The target is the YbaK/aminoacyl-tRNA synthetase-associated domain-containing protein from Gammaproteobacteria.

Target sequence: MDIKALLAELGITYRWFAIAPCETCEESSRLLPDNRPGVGTKNLLLQDRKGRHYFLLVIEEHKVADLKRLAQQLETSRLSMVRAETLQDLLGVTRGSVSLFALLNDPEQRVQLLLDKDLLTATHWDAHPNRNDAVLILSREDWQTYFSYLQRDWQTVTV

Starting minibinder sequence: MTKEEQAQENYRLFPMALKGAKRFFEQKMKQKGLSKEEKAELTEAYIKKLGKIVEQYKQEMKELQ

Predicted structure:
């Protein structure tokens, strides 16, 4: 998928940054210019105890998610990170490349999108465009345009 | 990517972004129940988005010089 072309066709004005290849979001954020808009993100693909429900949780990169609190909000069993095989099956990605753009690989919406309330206060936030040597930054409004293209809603959570 | 390849990509993406912005605006304007004020806000947002697309293209091409 040509993500830049998709975003252009959607009328989304993004910022693209080429970066040295990195394996974590914390590492990639330090490679961006100091004056870049918005915040870096962390993406957690989670499952309930029996692996019947899957969630992509997106939070600000320095935040630590309280998975017990999240499970209570979702009224579900204990949440845990999915295994690498499950990442590949659901989204066709490795752990280091999970992002909001991985949802392009989930047209059946097997994964429910969760956005942290704190993240939604930021005007912009980033995601890797299926590669570890680049970062895309979109505004909150343009992220909502992208979600509408995917025909996806999200659930706002507090973690 | 070389400067020439990057310039070619910028050339390809620029008209797509303009077309995409127009399509997005037209879809928003098809919504039922829009007030006169809401239509004016959508039009202004569209004009602003076109300006951002042009400015971003100009900046990207300047950086390749």
């Amino acid at each position: 998928m040509d993500i830049k072309a998709l975003l252009a066709e959607l009328g989304i004005t993004y910022r693209w940054f080429a970066i040295a290849p990195c394996e974590t979001c914390e590492e990639s954020s330090r490679l961006l210019p100091d004056n870049r808009p918005g915040v870096g993100t962390k993406n957690l693909l989670l499952q309930d105890r029996k692996g019947r429900h899957y969630f992509l949780l997106v939070i600000e990169e320095h935040k630590v998610a309280d998975l017990k609190r999240l499970a209570q909000q979702l009224e579900t069993s204990r949440l845990s990170m999915v295994r690498a095989e499950t990442l590949q099956d659901l989204l066709g990605v490795t752990r280091g490349s999970v992002s909001l753009f991985a949802l392009l690989n989930d047209p059946e919406q097997r994964v429910q999108l969760l956005l942290d309330k704190d993240l939604l206060t930021a005007t912009h936030w980033d995601a890797h465009p299926n590669r570890n040597d680049a970062v895309l930054i979109l505004s909150r409004e343009d992220w909502q345009t992208y979600f509408s293209y995917l025909q996806r809603d999200w659930q706002t959570v507090t973690v | 990517m070389t400067k020439e390849e990057q310039a070619q990509e910028n050339y390809r993406l620029f008209p797509m972004a303009l077309k995409g912005a127009k399509r997005f605006f037209e879809q928003k304007m098809k919504q039922k129940g829009l007030s006169k004020e809401e239509k004016a806000e959508l039009t202004e947002a569209y004009i602003k988005k076109l300006g951002k697309i042009v400015e971003q293209y100009k900046q990207e091409m300047k950086e390749l010089q």

Nothing here comes from an experiment: all structures and effects on binding are model predictions.

## Round 1: A21E

Ala21, in the binder's first helix, only grazes target Gly11. Variant A21E is predicted to be strongly affinity-lowering, so the starting sequence remains the working design. No reliable bound arrangement emerges. A long, charged side chain probably cannot be accommodated so near the target's loop backbone.

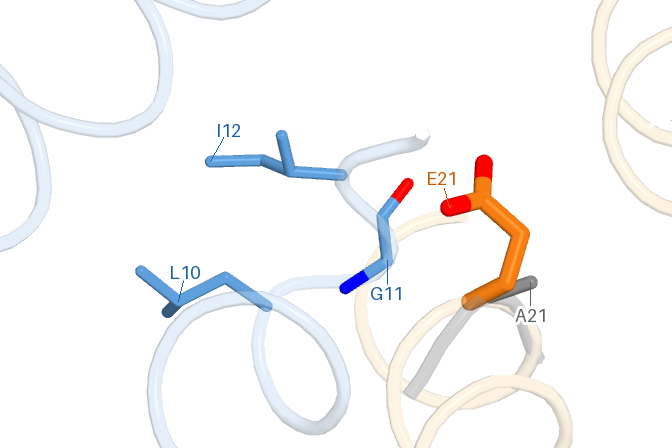
A21E laid onto the earlier design's pose near target Leu10, Gly11 and Ile12, with the old side chain gray, the new one orange and target residues blue. These views use one predicted model apiece and draw its polar contacts as dashes; only those that persist from model to model count as bonds in the text.

## Round 2: K49M

Lys49, in the binder's second helix, hydrogen-bonds to the backbone of target Gly11. Against the working design, K49M is expected to lose heavily on binding and is dropped. The model cannot place the variant with confidence. Methionine has much of lysine's length but no side-chain donor, so the missing hydrogen bond is a plausible cause.

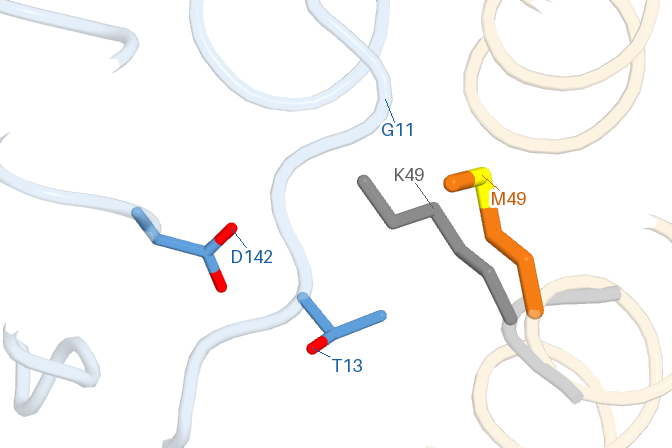
K49M with target Gly11, Thr13 and Asp142.

## Round 3: A17L

Ala17, in the binder's first helix, makes marginal contact with target Ala8. The A17L variant's predicted affinity falls sharply, and alanine stays. Its placement on the target is uncertain. Alanine lets helices approach closely, and the bulkier leucine may hold them apart.

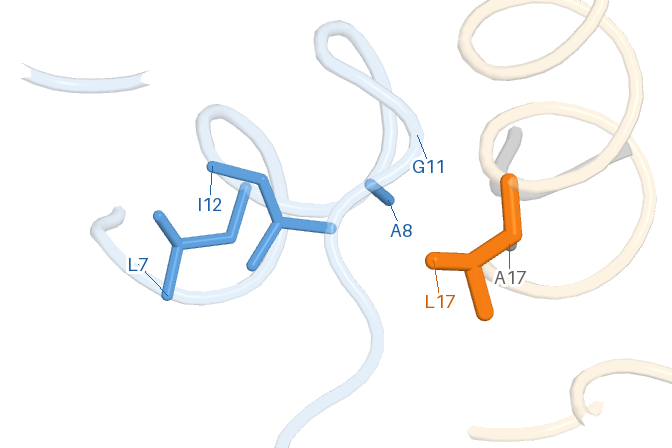
A17L with target Leu7, Ala8, Gly11 and Ile12.

## Round 4: A17L and F24A

Both replacements lie in the binder's first helix, where Ala17 brushes target Ala8 and Phe24 rests against target Thr145. The pair is modelled as affinity-lowering and is not kept. Again there is no dependable complex. The drop is milder than with A17L alone, but without a trustworthy structure, contacts cannot explain why removing the ring softens it.

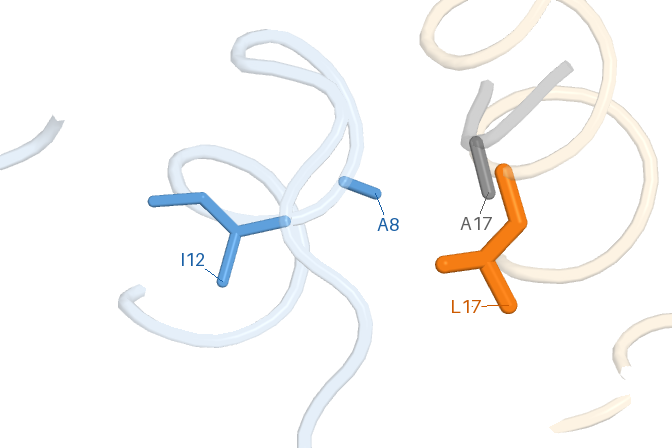
A17L from the double variant, with target Ala8 and Ile12.

## Round 5: K49Y

Tyrosine replaces binder Lys49, the donor to the backbone of target Gly11. K49Y likely loses by a wide margin on computed binding, leaving the working design unchanged. No convincing binding mode is found. Tyrosine can donate a hydrogen bond, but its large, rigid ring may be unable to bring the hydroxyl to the same spot.

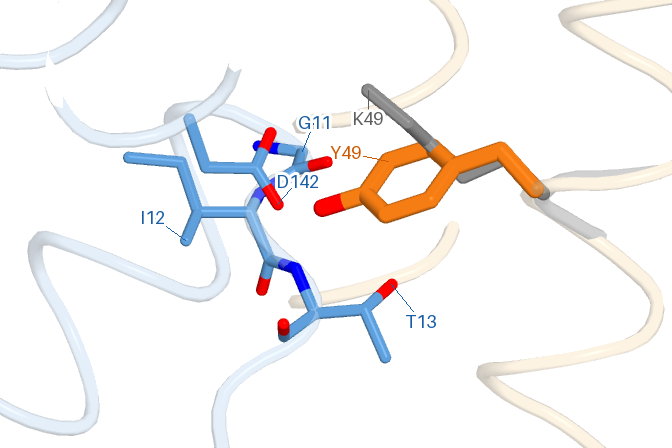
K49Y laid onto the earlier design's pose, with target Gly11, Ile12, Thr13 and Asp142.

## Round 6: K49Q and K52L

In the binder's second helix, Lys49 bonds to the backbone of target Gly11, while Lys52 lightly touches target Thr13. The double variant's predicted affinity decreases steeply, and it is set aside. Its contacts cannot be read reliably. Two neighbouring positive charges disappear together, which may matter near target Asp142, but this round alone cannot separate the replacements.

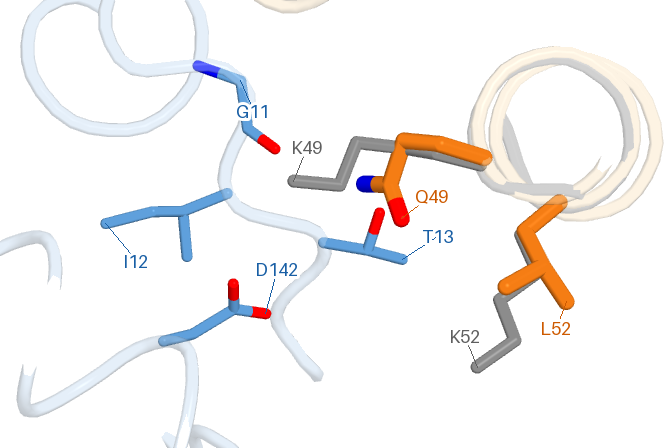
K49Q and K52L laid onto the earlier design's pose, with target Gly11, Ile12, Thr13 and Asp142.

## Round 7: E44K and M61Q

Glu44 and Met61 sit in the binder's second helix, neither in lasting contact with the target. The variant is predicted to be strongly affinity-enhancing, and both replacements enter the working design.

Neither new side chain engages the target steadily. Elsewhere, binder Ile53 and Gln56 gain packing against target Thr13, while binder Glu9 comes close to the like charge of target Asp2. Reversing a charge and making a hydrophobic position polar might alter how the second helix settles, but the contacts reveal no direct mechanism, and neither replacement can take the credit alone.

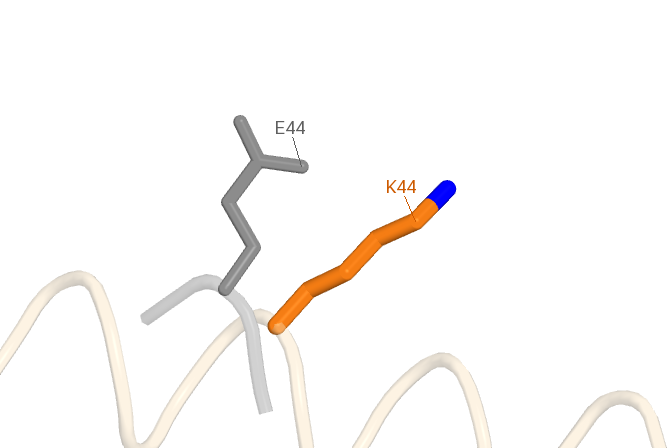
E44K, with no target residue close enough to be drawn.

## Round 8: K30Q

Lys30, in the binder's first helix, has no consistent partner on the target. Against the working design, K30Q is expected to roughly tie on binding, and lysine is retained. Glutamine finds no partner either, suggesting that this charge matters little to the interface.

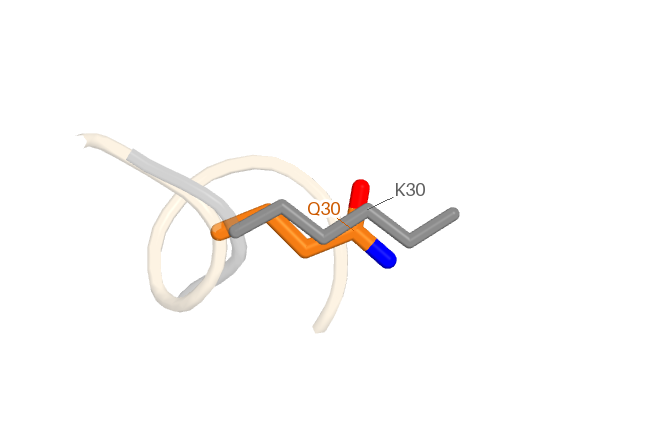
K30Q, with no target residue near enough to show.

## Round 9: A21Y

Tyrosine takes the place of binder Ala21, which just reaches target Gly11. The A21Y variant's modelled affinity decreases greatly, and it is discarded. The model settles on no credible complex. With both an acidic and an aromatic replacement faring badly here, lack of room is a simpler explanation than charge alone.

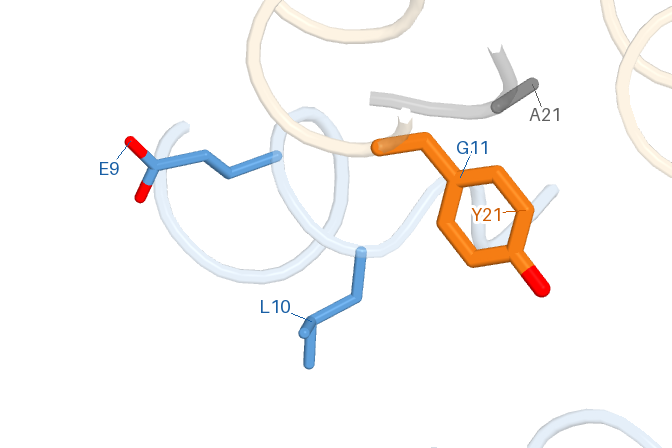
A21Y with target Glu9, Leu10 and Gly11.

## Round 10: M16N and I53D

Met16, in the binder's first helix, lies against target Ala5 and Glu9; Ile53, in its second, contacts target Thr13. The pair is computed to be severely affinity-lowering and is not carried forward. The bound position becomes unclear. Both replacements trade hydrophobic packing for shorter polar groups, and aspartate may bury a charge, so either or both could be responsible.

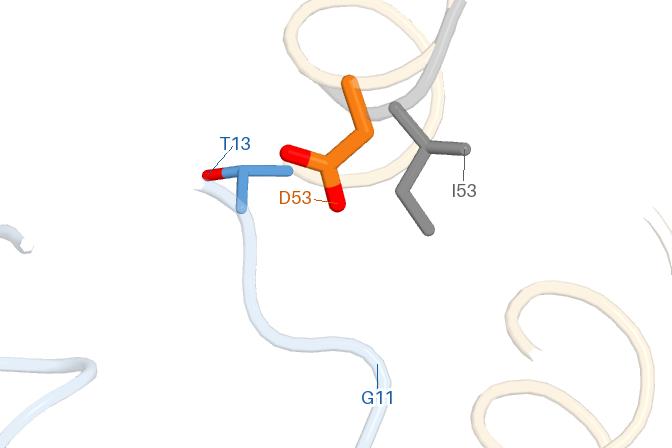
I53D laid onto the earlier design's pose, with target Gly11 and Thr13.

## Round 11: K49Q

In the working design, binder Lys49 bonds to the backbone of target Gly11 and forms a salt bridge with target Asp142. K49Q likely wins on predicted binding and joins E44K and M61Q in the working design.

Gln49 keeps the backbone bond and exchanges the salt bridge for a hydrogen bond to target Asp142. Binder Leu13 and Met16 gain packing with target Ala8, as does binder Phe24 with target Thr145, while binder Gln56 loses its packing against target Tyr14. Glutamine, like lysine, offers a donor on a slender, flexible side chain, which may be what methionine and tyrosine lack. Suspicion for round 6 now falls on K52L, although that round uses a different background.

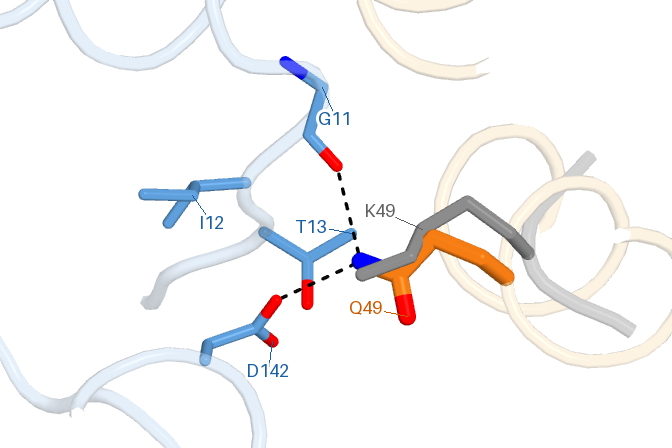
K49Q with target Gly11, Ile12, Thr13 and Asp142.

## Round 12: E9F and E60D

Glu9, in the binder's first helix, forms a salt bridge with target Lys4; Glu60, in its second, skims target Tyr14. The variant's expected affinity drops markedly, so both glutamates stay. No well-defined complex is obtained. Phenylalanine cannot make the salt bridge and aspartate has a shorter reach, but their separate costs are unknown.

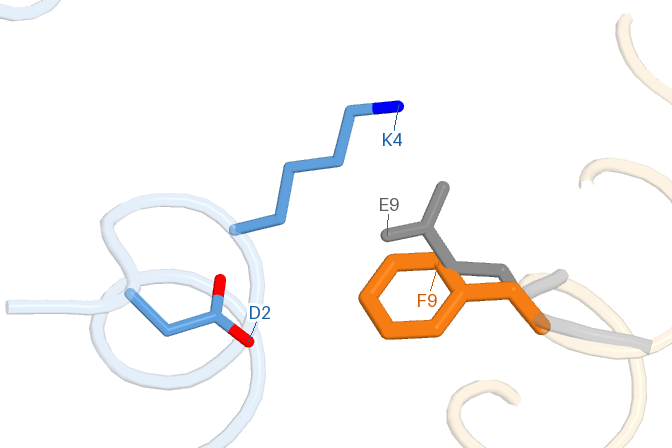
E9F laid onto the earlier design's pose, with target Asp2 and Lys4.

## Round 13: A17R and L42I

Binder Ala17 now sits snugly against target Ala8, while Leu42, in the binder's second helix, has no sustained target contact. The variant is predicted to be strongly affinity-lowering and is rejected. Its docking is unreliable. Crowding by arginine would agree with the A17L result, though L42I could also disturb the binder's own packing.

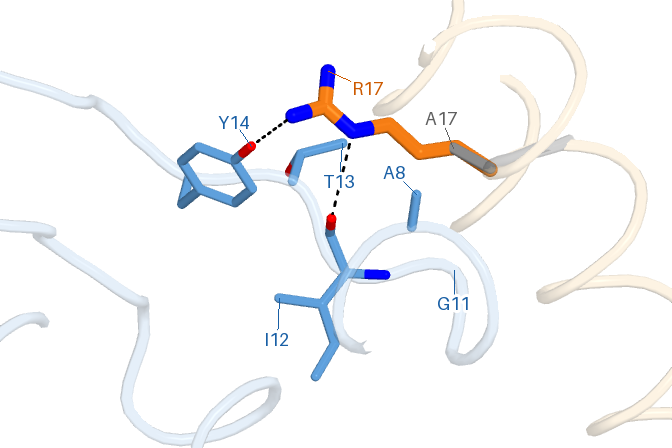
A17R with target Ala8, Gly11, Ile12, Thr13 and Tyr14.

## Round 14: Q56N

Gln56, in the binder's second helix, leans on target Thr13 and hydrogen-bonds to the backbone of target Tyr14. Against the working design, Q56N is expected to lose badly on binding, and glutamine is kept.

Asparagine preserves both local interactions. Binder Glu9 also gains packing with target Lys4, and binder Glu60 a salt bridge with target Arg15. However, binder Met16 and Phe24 lose their packing with target Ala8 and Thr145 respectively, and binder Gln49 loses its bond to target Asp142. The shorter side chain may hold its backbone bond only by shifting the whole binder.

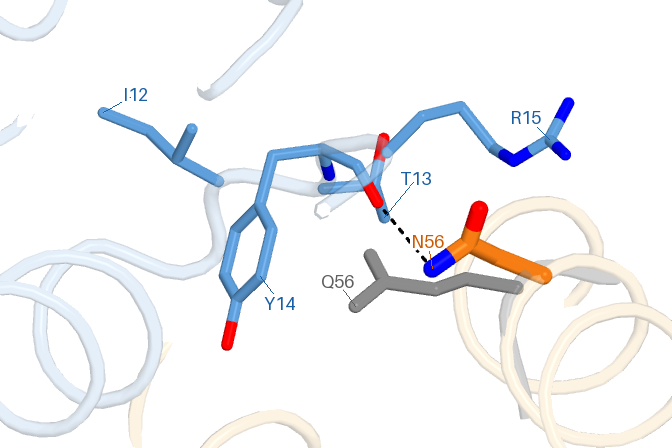
Q56N with target Ile12, Thr13, Tyr14 and Arg15.

## Round 15: R12I

Arg12, in the binder's first helix, forms a salt bridge with target Asp2. The R12I variant's predicted affinity is roughly maintained, and the working design keeps arginine. Ile12 makes no persistent target contact. The lost bridge seems to contribute little, perhaps because water competes well for charges at the edge of an interface.

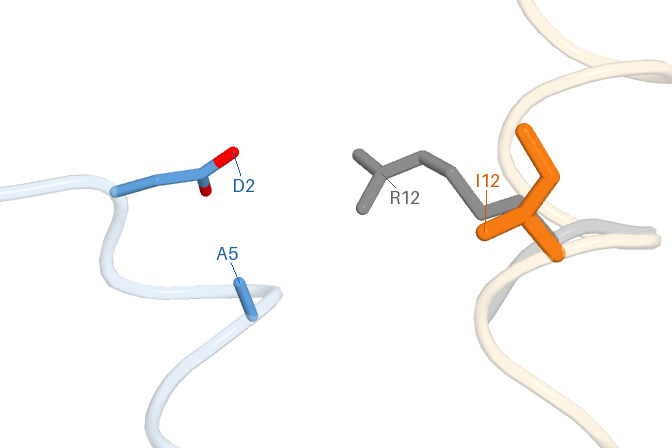
R12I with target Asp2 and Ala5.

## Round 16: E60Q

Binder Glu60 has only a glancing contact with target Tyr14. Variant E60Q is modelled as strongly affinity-lowering and is not adopted.

Gln60 has no stable target partner. Binder Met1 gains packing with target Trp16 and Ala18, and binder Gln6 with target Trp16. Meanwhile, binder Leu13 and Met16 lose their packing with target Ala8, and Met16 also with target Glu9. This suggests a shifted binder. The negative charge may help orient it near target Arg15, but the old local contact does not explain so large a loss.

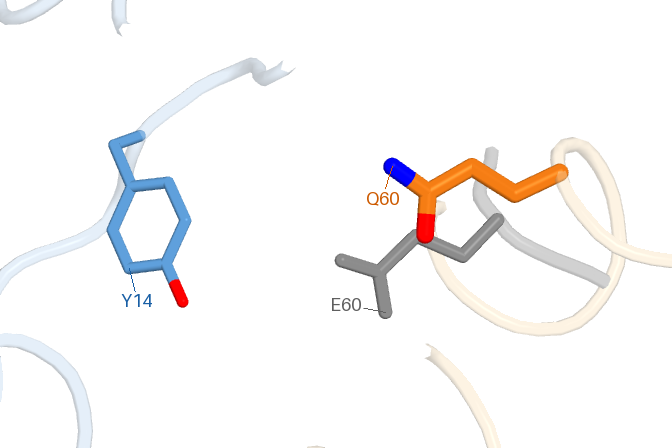
E60Q with target Tyr14.

## The resulting design

The best design overall comes from round 11. It carries E44K, K49Q and M61Q, has a confidently modelled interface, and is predicted to bind far better than the start.

Final sequence: MTKEEQAQENYRLFPMALKGAKRFFEQKMKQKGLSKEEKAELTKAYIKQLGKIVEQYKQEQKELQ

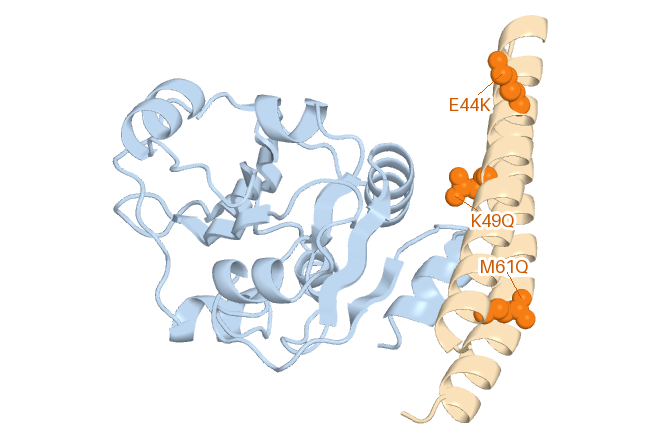
The whole final complex, with the target pale blue, the binder pale orange and the side chains that differ from the start as orange spheres.

## What the predictions favor

Along the target helix from Lys4 to Glu9, the predictions favor close hydrophobic packing. Binder Leu13 and Met16 cover target Ala5 and Ala8, and binder Phe24 extends the patch to target Thr145. Binder Glu9 pairs with target Lys4, and binder Arg23 bonds to the backbone of target Glu9. Binder positions 17 and 21 appear to need small side chains, since every variant that enlarges either alanine fares worse.

Along the target loop from Gly11 to Tyr14, they favor flexible hydrogen-bond donors of suitable length. Glutamine is preferred to lysine at binder position 49 and strongly preferred to asparagine at 56. Between them, binder Ile53 covers target Gly11 and Thr13, while binder Lys52 lies along target Thr13, bonds to target Ser139 and pairs with target Asp142. Both look worth keeping, though, like binder Glu9, Met16 and Phe24, they are replaced only in double variants. Binder Glu63 pairs with target Arg15, and glutamate is also favored at binder position 60.

The predictions argue against bulk at binder positions 17 and 21, methionine or tyrosine at 49, shortening at 56 and neutralizing 60. They tolerate glutamine at 30 and isoleucine at 12, and they favor keeping binder Lys44 and Gln61 together, even though neither steadily touches the target.